A minibinder for a bacterial ArsR-type helix-turn-helix protein

The binder covers a mostly helical surface of its target, a bacterial protein with an ArsR-type helix-turn-helix domain. Aromatic and sulfur-containing side chains form a nonpolar patch there, with charged residues and a stretch of strand alongside.

Target sequence: MDGDLFKAIGDATRRTILDELTEKDGQTLFEICGRLTMKHGSTSSRQAISQHLAMLEQAGLVRTRRQGRYKFHHIDTSPLRSIVERWPIDREEPNP

Starting binder, 64 residues: DEIEEILEEFAGIDEEIPQEIYRNFYEEYRRLVEENGLSPEQKKRLFALFIEFLKEDFEELAAQ

Computed backbone of the complex, before any changes:
């Protein structure tokens, strides 16, 4: 299993960031920081949240897209599929 | 209106830069306030965050 993926989801703040992007995809850094501050009581600095986002991007869980002066962050859960493929949730096998 | 009063406090630095950056963040700030039923404490924290973003983006642009 890719160590970057497990490291990326092992932090509570990073999991919360993914939750917020699942609720509303395509957010700027300000939107993410604001949602963490208001809804989750975060005291993390802008720099700390930006570093969290970089780690999520390195693991493939976040993609960025620039549009004008904005940088939008989008969730991409496809890397998580490797976990389910390695340890499947569904144990039913087709009958031969 | 409160956001506009704060922007007036920043206006003496570089109105064109803060105004463009202000508009980008103001719409996001306003939406968060309106959609989430914020307590006065939450509004204060979000406003402080908004100010920090304006200062940091202004400093970044000035450094270029």
């Amino acid at each position: 299993m890719d160590g970057d993926l497990f490291k990326a989801i092992g932090d509570a703040t990073r999991r919360t960031i993914l939750d917020e992007l699942t609720e509303k995809d395509g957010q700027t850094l300000f939107e993410i920081c604001g949602r963490l501050t208001m809804k989750h009581g975060s005291t993390s600095s802008r720099q700390a949240i930006s570093q969290h986002l970089a780690m999520l991007e390195q693991a493939g869980l976040v993609r960025t897209r620039r549009q004008g002066r904005y940088k939008f962050h989008h969730i991409d859960t496809s890397p998580l599929r490797s976990i389910v493929e390695r340890w499947p949730i569904d144990r039913e096998e087709p009958n031969p | 209106d409160e956001i506009e009063e704060i922007l007036e406090e920043f206006a003496g630095i570089d109105e064109e830069i803060p105004q463009e950056i202000y508009r980008n963040f103001y719409e996001e700030y306003r939406r968060l306030v309106e959609e989430n039923g914020l307590s006065p404490e939450q509004k204060k924290r979000l406003f402080a965050l908004f100010i920090e973003f304006l200062k940091e983006d202004f400093e970044e642009l000035a450094a270029q």

All structures and binding changes described here are computed predictions, with nothing measured at the bench. Every mutation is in the binder, and each variant is built on and compared with the current lead, initially the starting design.

Predicted affinity after mutating asparagine 36 to alanine and phenylalanine 53 to tyrosine stands below that of the current lead. Phe53, in binder helix 3, lies against target Leu29, Phe30, Cys33 and Arg46, while Asn36, in binder helix 2, only grazes target Met38. A hydroxyl may be unwelcome in the largely nonpolar site around the ring, but the variant cannot be placed reliably, and either mutation could be responsible.

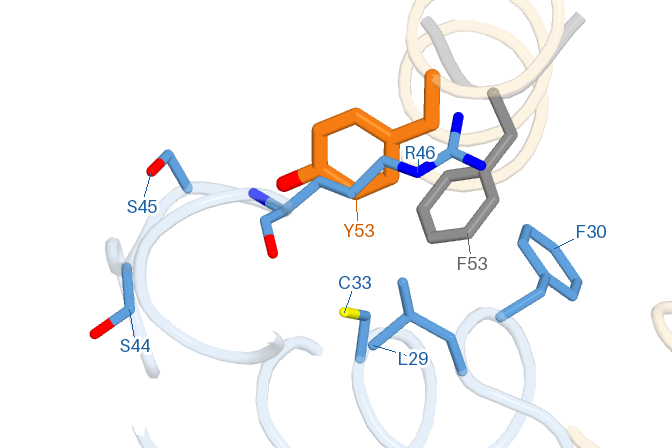
Phenylalanine 53 to tyrosine, laid onto the earlier design's pose, with the old side chain gray, the new one orange and target residues including Leu29, Phe30, Cys33 and Arg46 blue. Only one of the repeated predictions is pictured each time, with dashes for its possible hydrogen bonds; a bond that most other predictions lack is treated as absent in the text.

Changing asparagine 24 to leucine, leucine 32 to glutamine, phenylalanine 53 to threonine and glutamate 56 to aspartate makes the design bind worse in the prediction. No dependable complex emerges. Leucine cannot keep the side-chain hydrogen bond to target Tyr70, glutamine and threonine offer target Phe30 less nonpolar surface, and aspartate has less reach toward target Arg46. Any of these might matter.

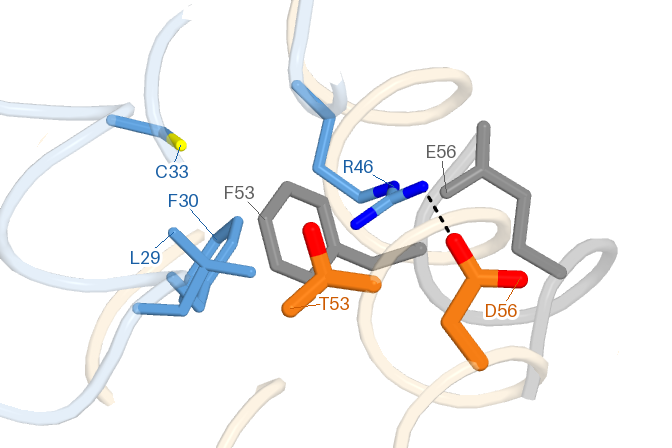
Phenylalanine 53 to threonine and glutamate 56 to aspartate, with target Leu29, Phe30, Cys33 and Arg46.

When phenylalanine 25 is mutated to tyrosine, predicted recognition of the target improves, and this variant becomes the current lead. Both rings rest on target Phe30 from helix 2, so the aromatic contact survives the added hydroxyl. Elsewhere, binder Glu28 loses its packing against target Thr28. These contacts do not explain the gain.

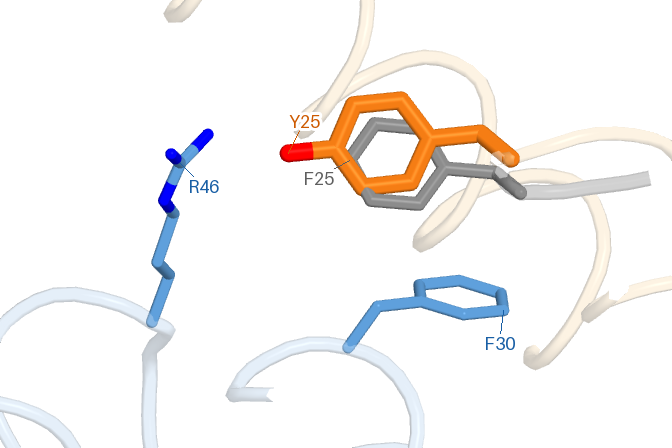
Phenylalanine 25 to tyrosine, with target Phe30 and Arg46.

The computed effect of phenylalanine 53 to tryptophan is about neutral, so phenylalanine stays. The indole covers the same target residues, Leu29, Phe30, Cys33 and Arg46, suggesting room for a larger ring. A backbone hydrogen bond to target Arg46 and some packing elsewhere appear, while binder Asn24 loses its hydrogen bond to target Tyr70.

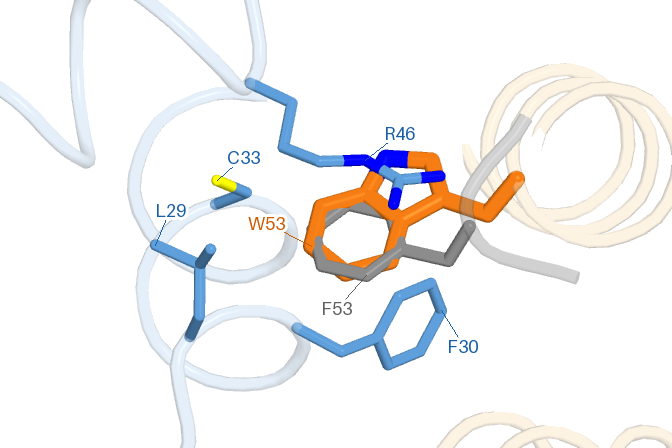
Phenylalanine 53 to tryptophan, with target Leu29, Phe30, Cys33 and Arg46.

Modelled affinity after leucine 32 to asparagine falls below that of the current lead. This helix 2 leucine leans on target Met38, a natural partner for a hydrocarbon side chain. A small polar amide probably gives up that packing, although the variant's position on the target is uncertain.

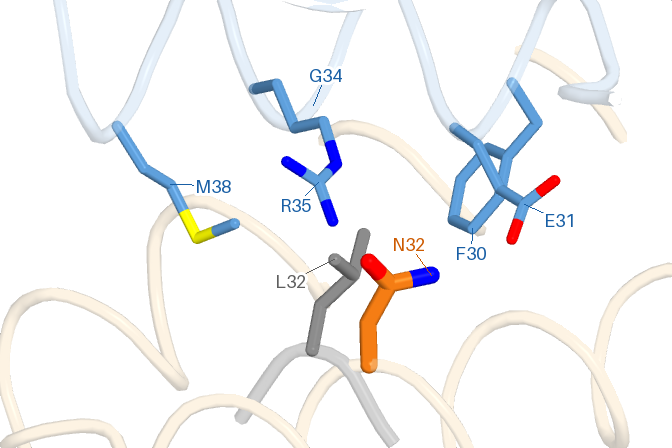
Leucine 32 to asparagine, with target Phe30, Glu31, Gly34, Arg35 and Met38.

Together, glutamate 28 to tyrosine, arginine 45 to serine, phenylalanine 50 to valine and glutamate 56 to tryptophan are predicted to make the design bind far worse. The original residues supply, respectively, a hydrogen bond to target Thr28, packing against target Thr37, contact with target Phe30 and a salt bridge to target Arg46. Tryptophan cannot replace that charge pair, but without a trustworthy bound structure the loss cannot be apportioned.

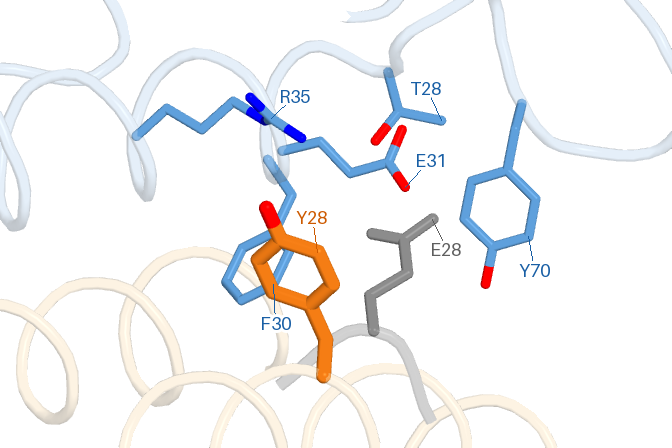
Glutamate 28 to tyrosine, with target Thr28, Phe30, Glu31, Arg35 and Tyr70.

Should we mutate tyrosine 25 to proline, leucine 38 to isoleucine, glutamine 42 to leucine and glutamate 56 to alanine, recognition is expected to deteriorate sharply. The binder finds no clear placement. Proline removes a ring from target Phe30 and may distort helix 2. The other mutations reshape a loop contact with target Met38 and remove the groups that bond to its backbone and to target Arg46, so proline need not be the sole cause.

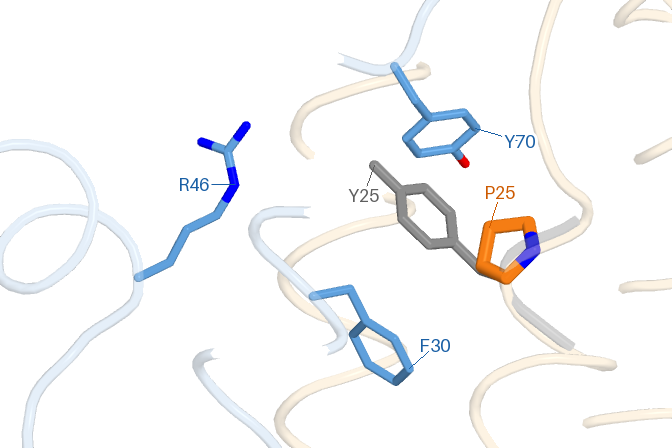
Tyrosine 25 to proline, with target Phe30, Arg46 and Tyr70.

The predicted effect of asparagine 24 to tyrosine with phenylalanine 53 to glutamine is negative. The new tyrosine touches target Thr28, Tyr70 and Phe72 and hydrogen bonds to target Glu31. The glutamine bonds to target Arg46 and the Phe30 backbone, but abandons target Leu29 and Cys33. Binder Glu28 also loses its bond to target Thr28, and packing on target Met38 thins. The new contacts apparently fail to repay these losses.

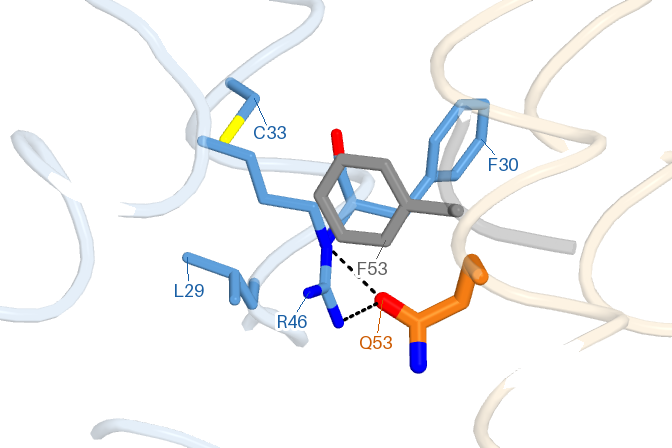
Phenylalanine 53 to glutamine, with target Leu29, Phe30, Cys33 and Arg46.

Computed affinity after aspartate 57 to arginine stands far below that of the current lead. The aspartate, in helix 3, forms a salt bridge with target Arg46. No reliable complex is available for the variant, but the charge reversal most likely turns that attraction into repulsion.

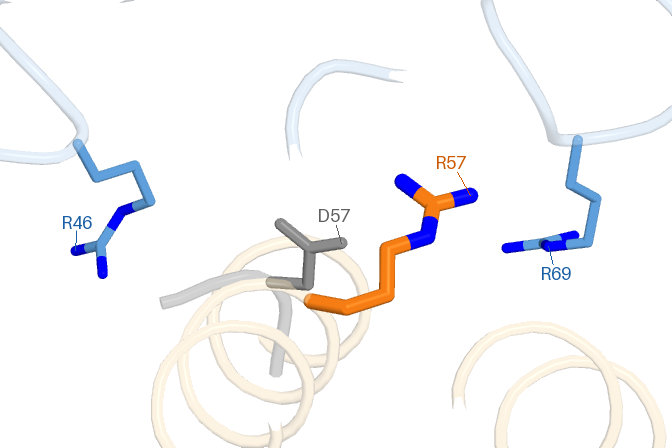
Aspartate 57 to arginine, with target Arg46 and Arg69.

Mutating glutamate 28 to glutamine and glutamate 35 to aspartate, both in helix 2, makes the modelled design bind far better, and both are carried forward. Binder Glu28 sits near the like charge of target Glu31. Glutamine removes that charge, keeps the hydrogen bond to target Thr28 and the contact with target Phe30, and adds packing against target Thr28 and Tyr70. Neither acid at position 35 makes a steady contact here. Relief of repulsion is thus a plausible explanation, though the mutations are not tested separately.

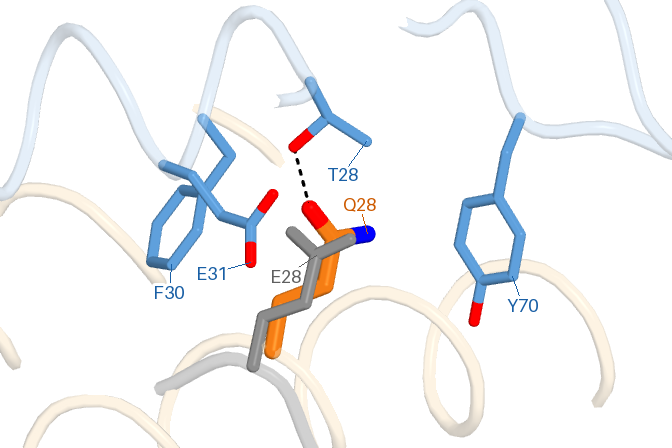
Glutamate 28 to glutamine, with target Thr28, Phe30, Glu31 and Tyr70.

If we change leucine 32 to isoleucine and phenylalanine 53 to tyrosine, predicted recognition deteriorates greatly. In the current lead, Leu32 meets target Phe30, Glu31 and Arg35, and binder Phe53 occupies its usual site. Isoleucine branches near the backbone and suits helices less well, while tyrosine may bury an unpaired hydroxyl. Both ideas remain conjecture, since the bound arrangement is unresolved.

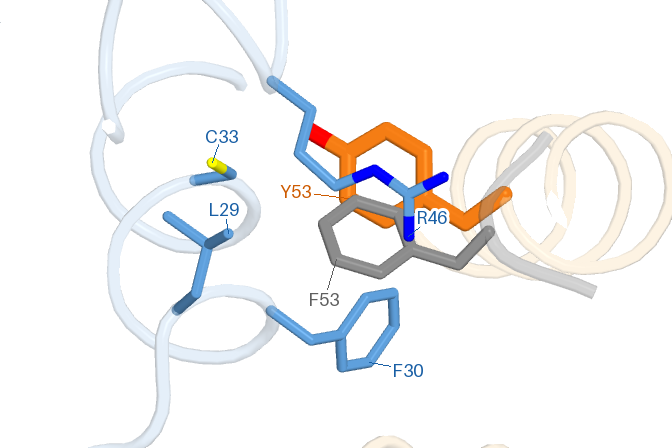
Phenylalanine 53 to tyrosine, with target Leu29, Phe30, Cys33 and Arg46.

The combined effect of asparagine 36 to leucine, leucine 46 to threonine, phenylalanine 50 to alanine and isoleucine 51 to leucine on predicted binding is positive, and all four join the current lead. Where asparagine only brushes target Arg35, binder Leu36 lies against target Arg35 and Lys39, perhaps along their hydrocarbon stems. In binder helix 3, Thr46 largely withdraws from target Phe30 and Met38, the alanine still touches target Phe30, and position 51 makes no steady contact before or after. The new packing may help, but no mutation can be credited alone.

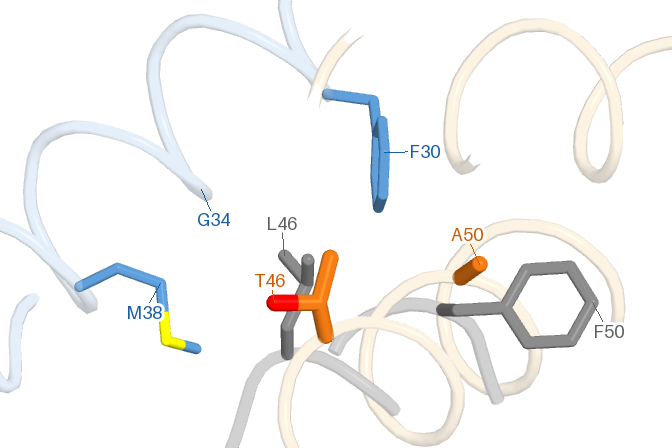
Leucine 46 to threonine and phenylalanine 50 to alanine, with target Phe30, Gly34 and Met38.

Predicted affinity after proline 18 to lysine rises above that of the current lead, and the lysine is kept. Neither residue has a persistent target contact, but binder Tyr25, farther along helix 2, gains a hydrogen bond to target Arg46. The benefit may be indirect, through a small adjustment of that helix.

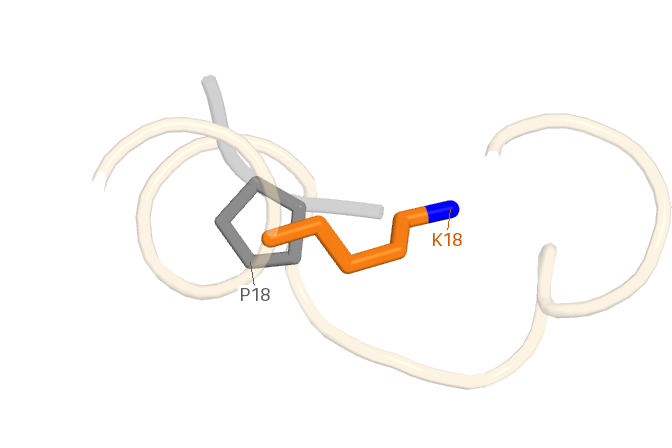
Proline 18 to lysine, with no target residue near enough to draw.

With leucine 49 to methionine, the design is expected to bind about as well as before, so leucine remains. Both side chains reach target Phe30 and Cys33 from helix 3, and methionine also touches target Gly34. Either nonpolar shape seems adequate.

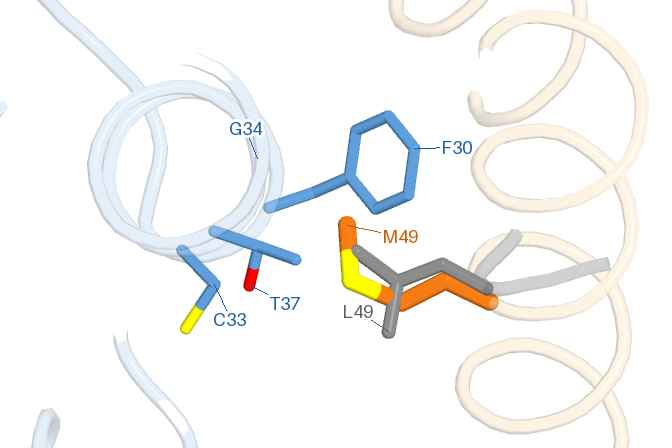
Leucine 49 to methionine, with target Phe30, Cys33, Gly34 and Thr37.

Should we mutate tyrosine 29 to methionine, aspartate 35 to asparagine, glutamate 56 to lysine and aspartate 57 to glutamate, recognition is predicted to become far poorer. Methionine retains the contact with target Phe30. Binder Asp35, however, by now forms salt bridges with target Lys24 and Arg35, which neutral asparagine loses. Target Arg46 loses both salt bridges, even though position 57 stays acidic, and also its hydrogen bond from binder Tyr25. Lost charge pairing is the likely cause.

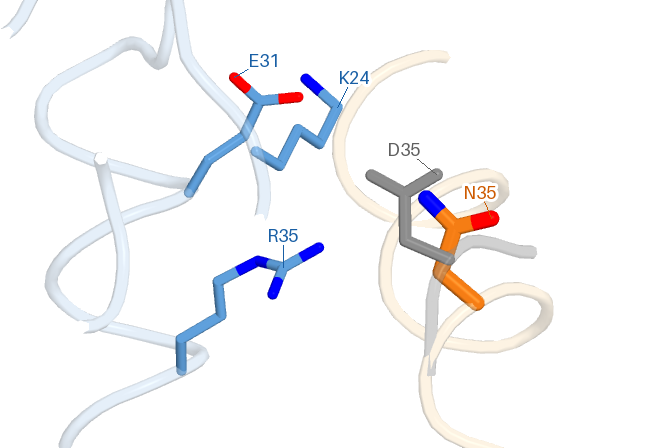
Aspartate 35 to asparagine, with target Lys24, Glu31 and Arg35.

The modelled effect of glutamate 20 to leucine, leucine 32 to isoleucine, leucine 38 to isoleucine and phenylalanine 53 to arginine is strongly negative. These mutations remove the acid paired with target Arg69, reshape side chains touching target Gly34 and Met38, and replace a nonpolar ring beside target Arg46 with a positive charge. Each could hurt, and the predicted complex is too uncertain to distinguish them.

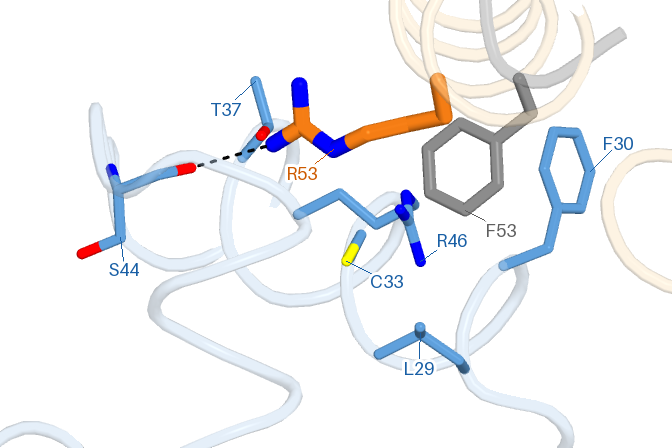
Phenylalanine 53 to arginine, with target residues including Leu29, Phe30, Cys33 and Arg46.

The best design carries Lys18, Tyr25, Gln28, Asp35, Leu36, Thr46, Ala50 and Leu51. Its interface is confidently modelled, and its predicted binding is far better than that of the starting design.

Final sequence: DEIEEILEEFAGIDEEIKQEIYRNYYEQYRRLVEDLGLSPEQKKRTFALALEFLKEDFEELAAQ

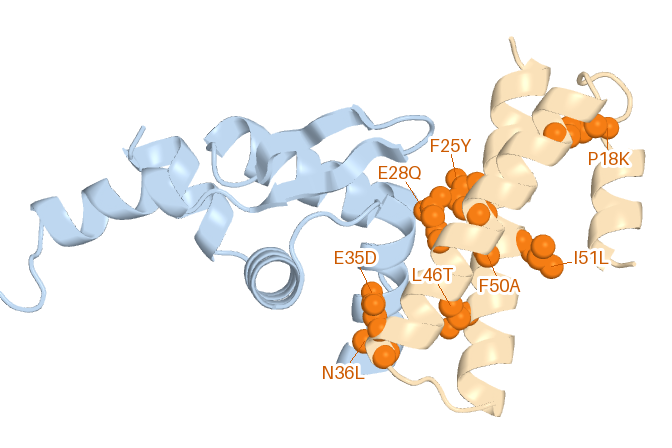
The whole final complex, with the target pale blue, the binder pale orange and side chains that differ from the start as orange spheres.

The predictions favor a binder that surrounds target Phe30 and neighboring Cys33 with aromatic and aliphatic side chains, here Tyr25, Tyr29, Leu49 and Phe53. Binder position 53 accepts tryptophan, 49 accepts methionine, and 50 can be small, at least alongside its accompanying mutations. Leucines at binder positions 32, 36 and 38 continue the packing along the target helix from Gly34 to Lys39.

Around that patch, the predictions favor acids facing the target's bases: binder Glu56 and Asp57 at target Arg46, binder Glu20 at target Arg69, and binder Asp35 at target Lys24 and Arg35. They also favor lysine over proline at binder position 18 and, probably, a neutral hydrogen-bonding amide at 28, beside target Thr28 and Glu31. The clearest things to avoid in the binder are a positive charge at 57 and a small polar residue at 32. Tyrosine, threonine, glutamine and arginine at 53 also look risky, although each appears only with other mutations.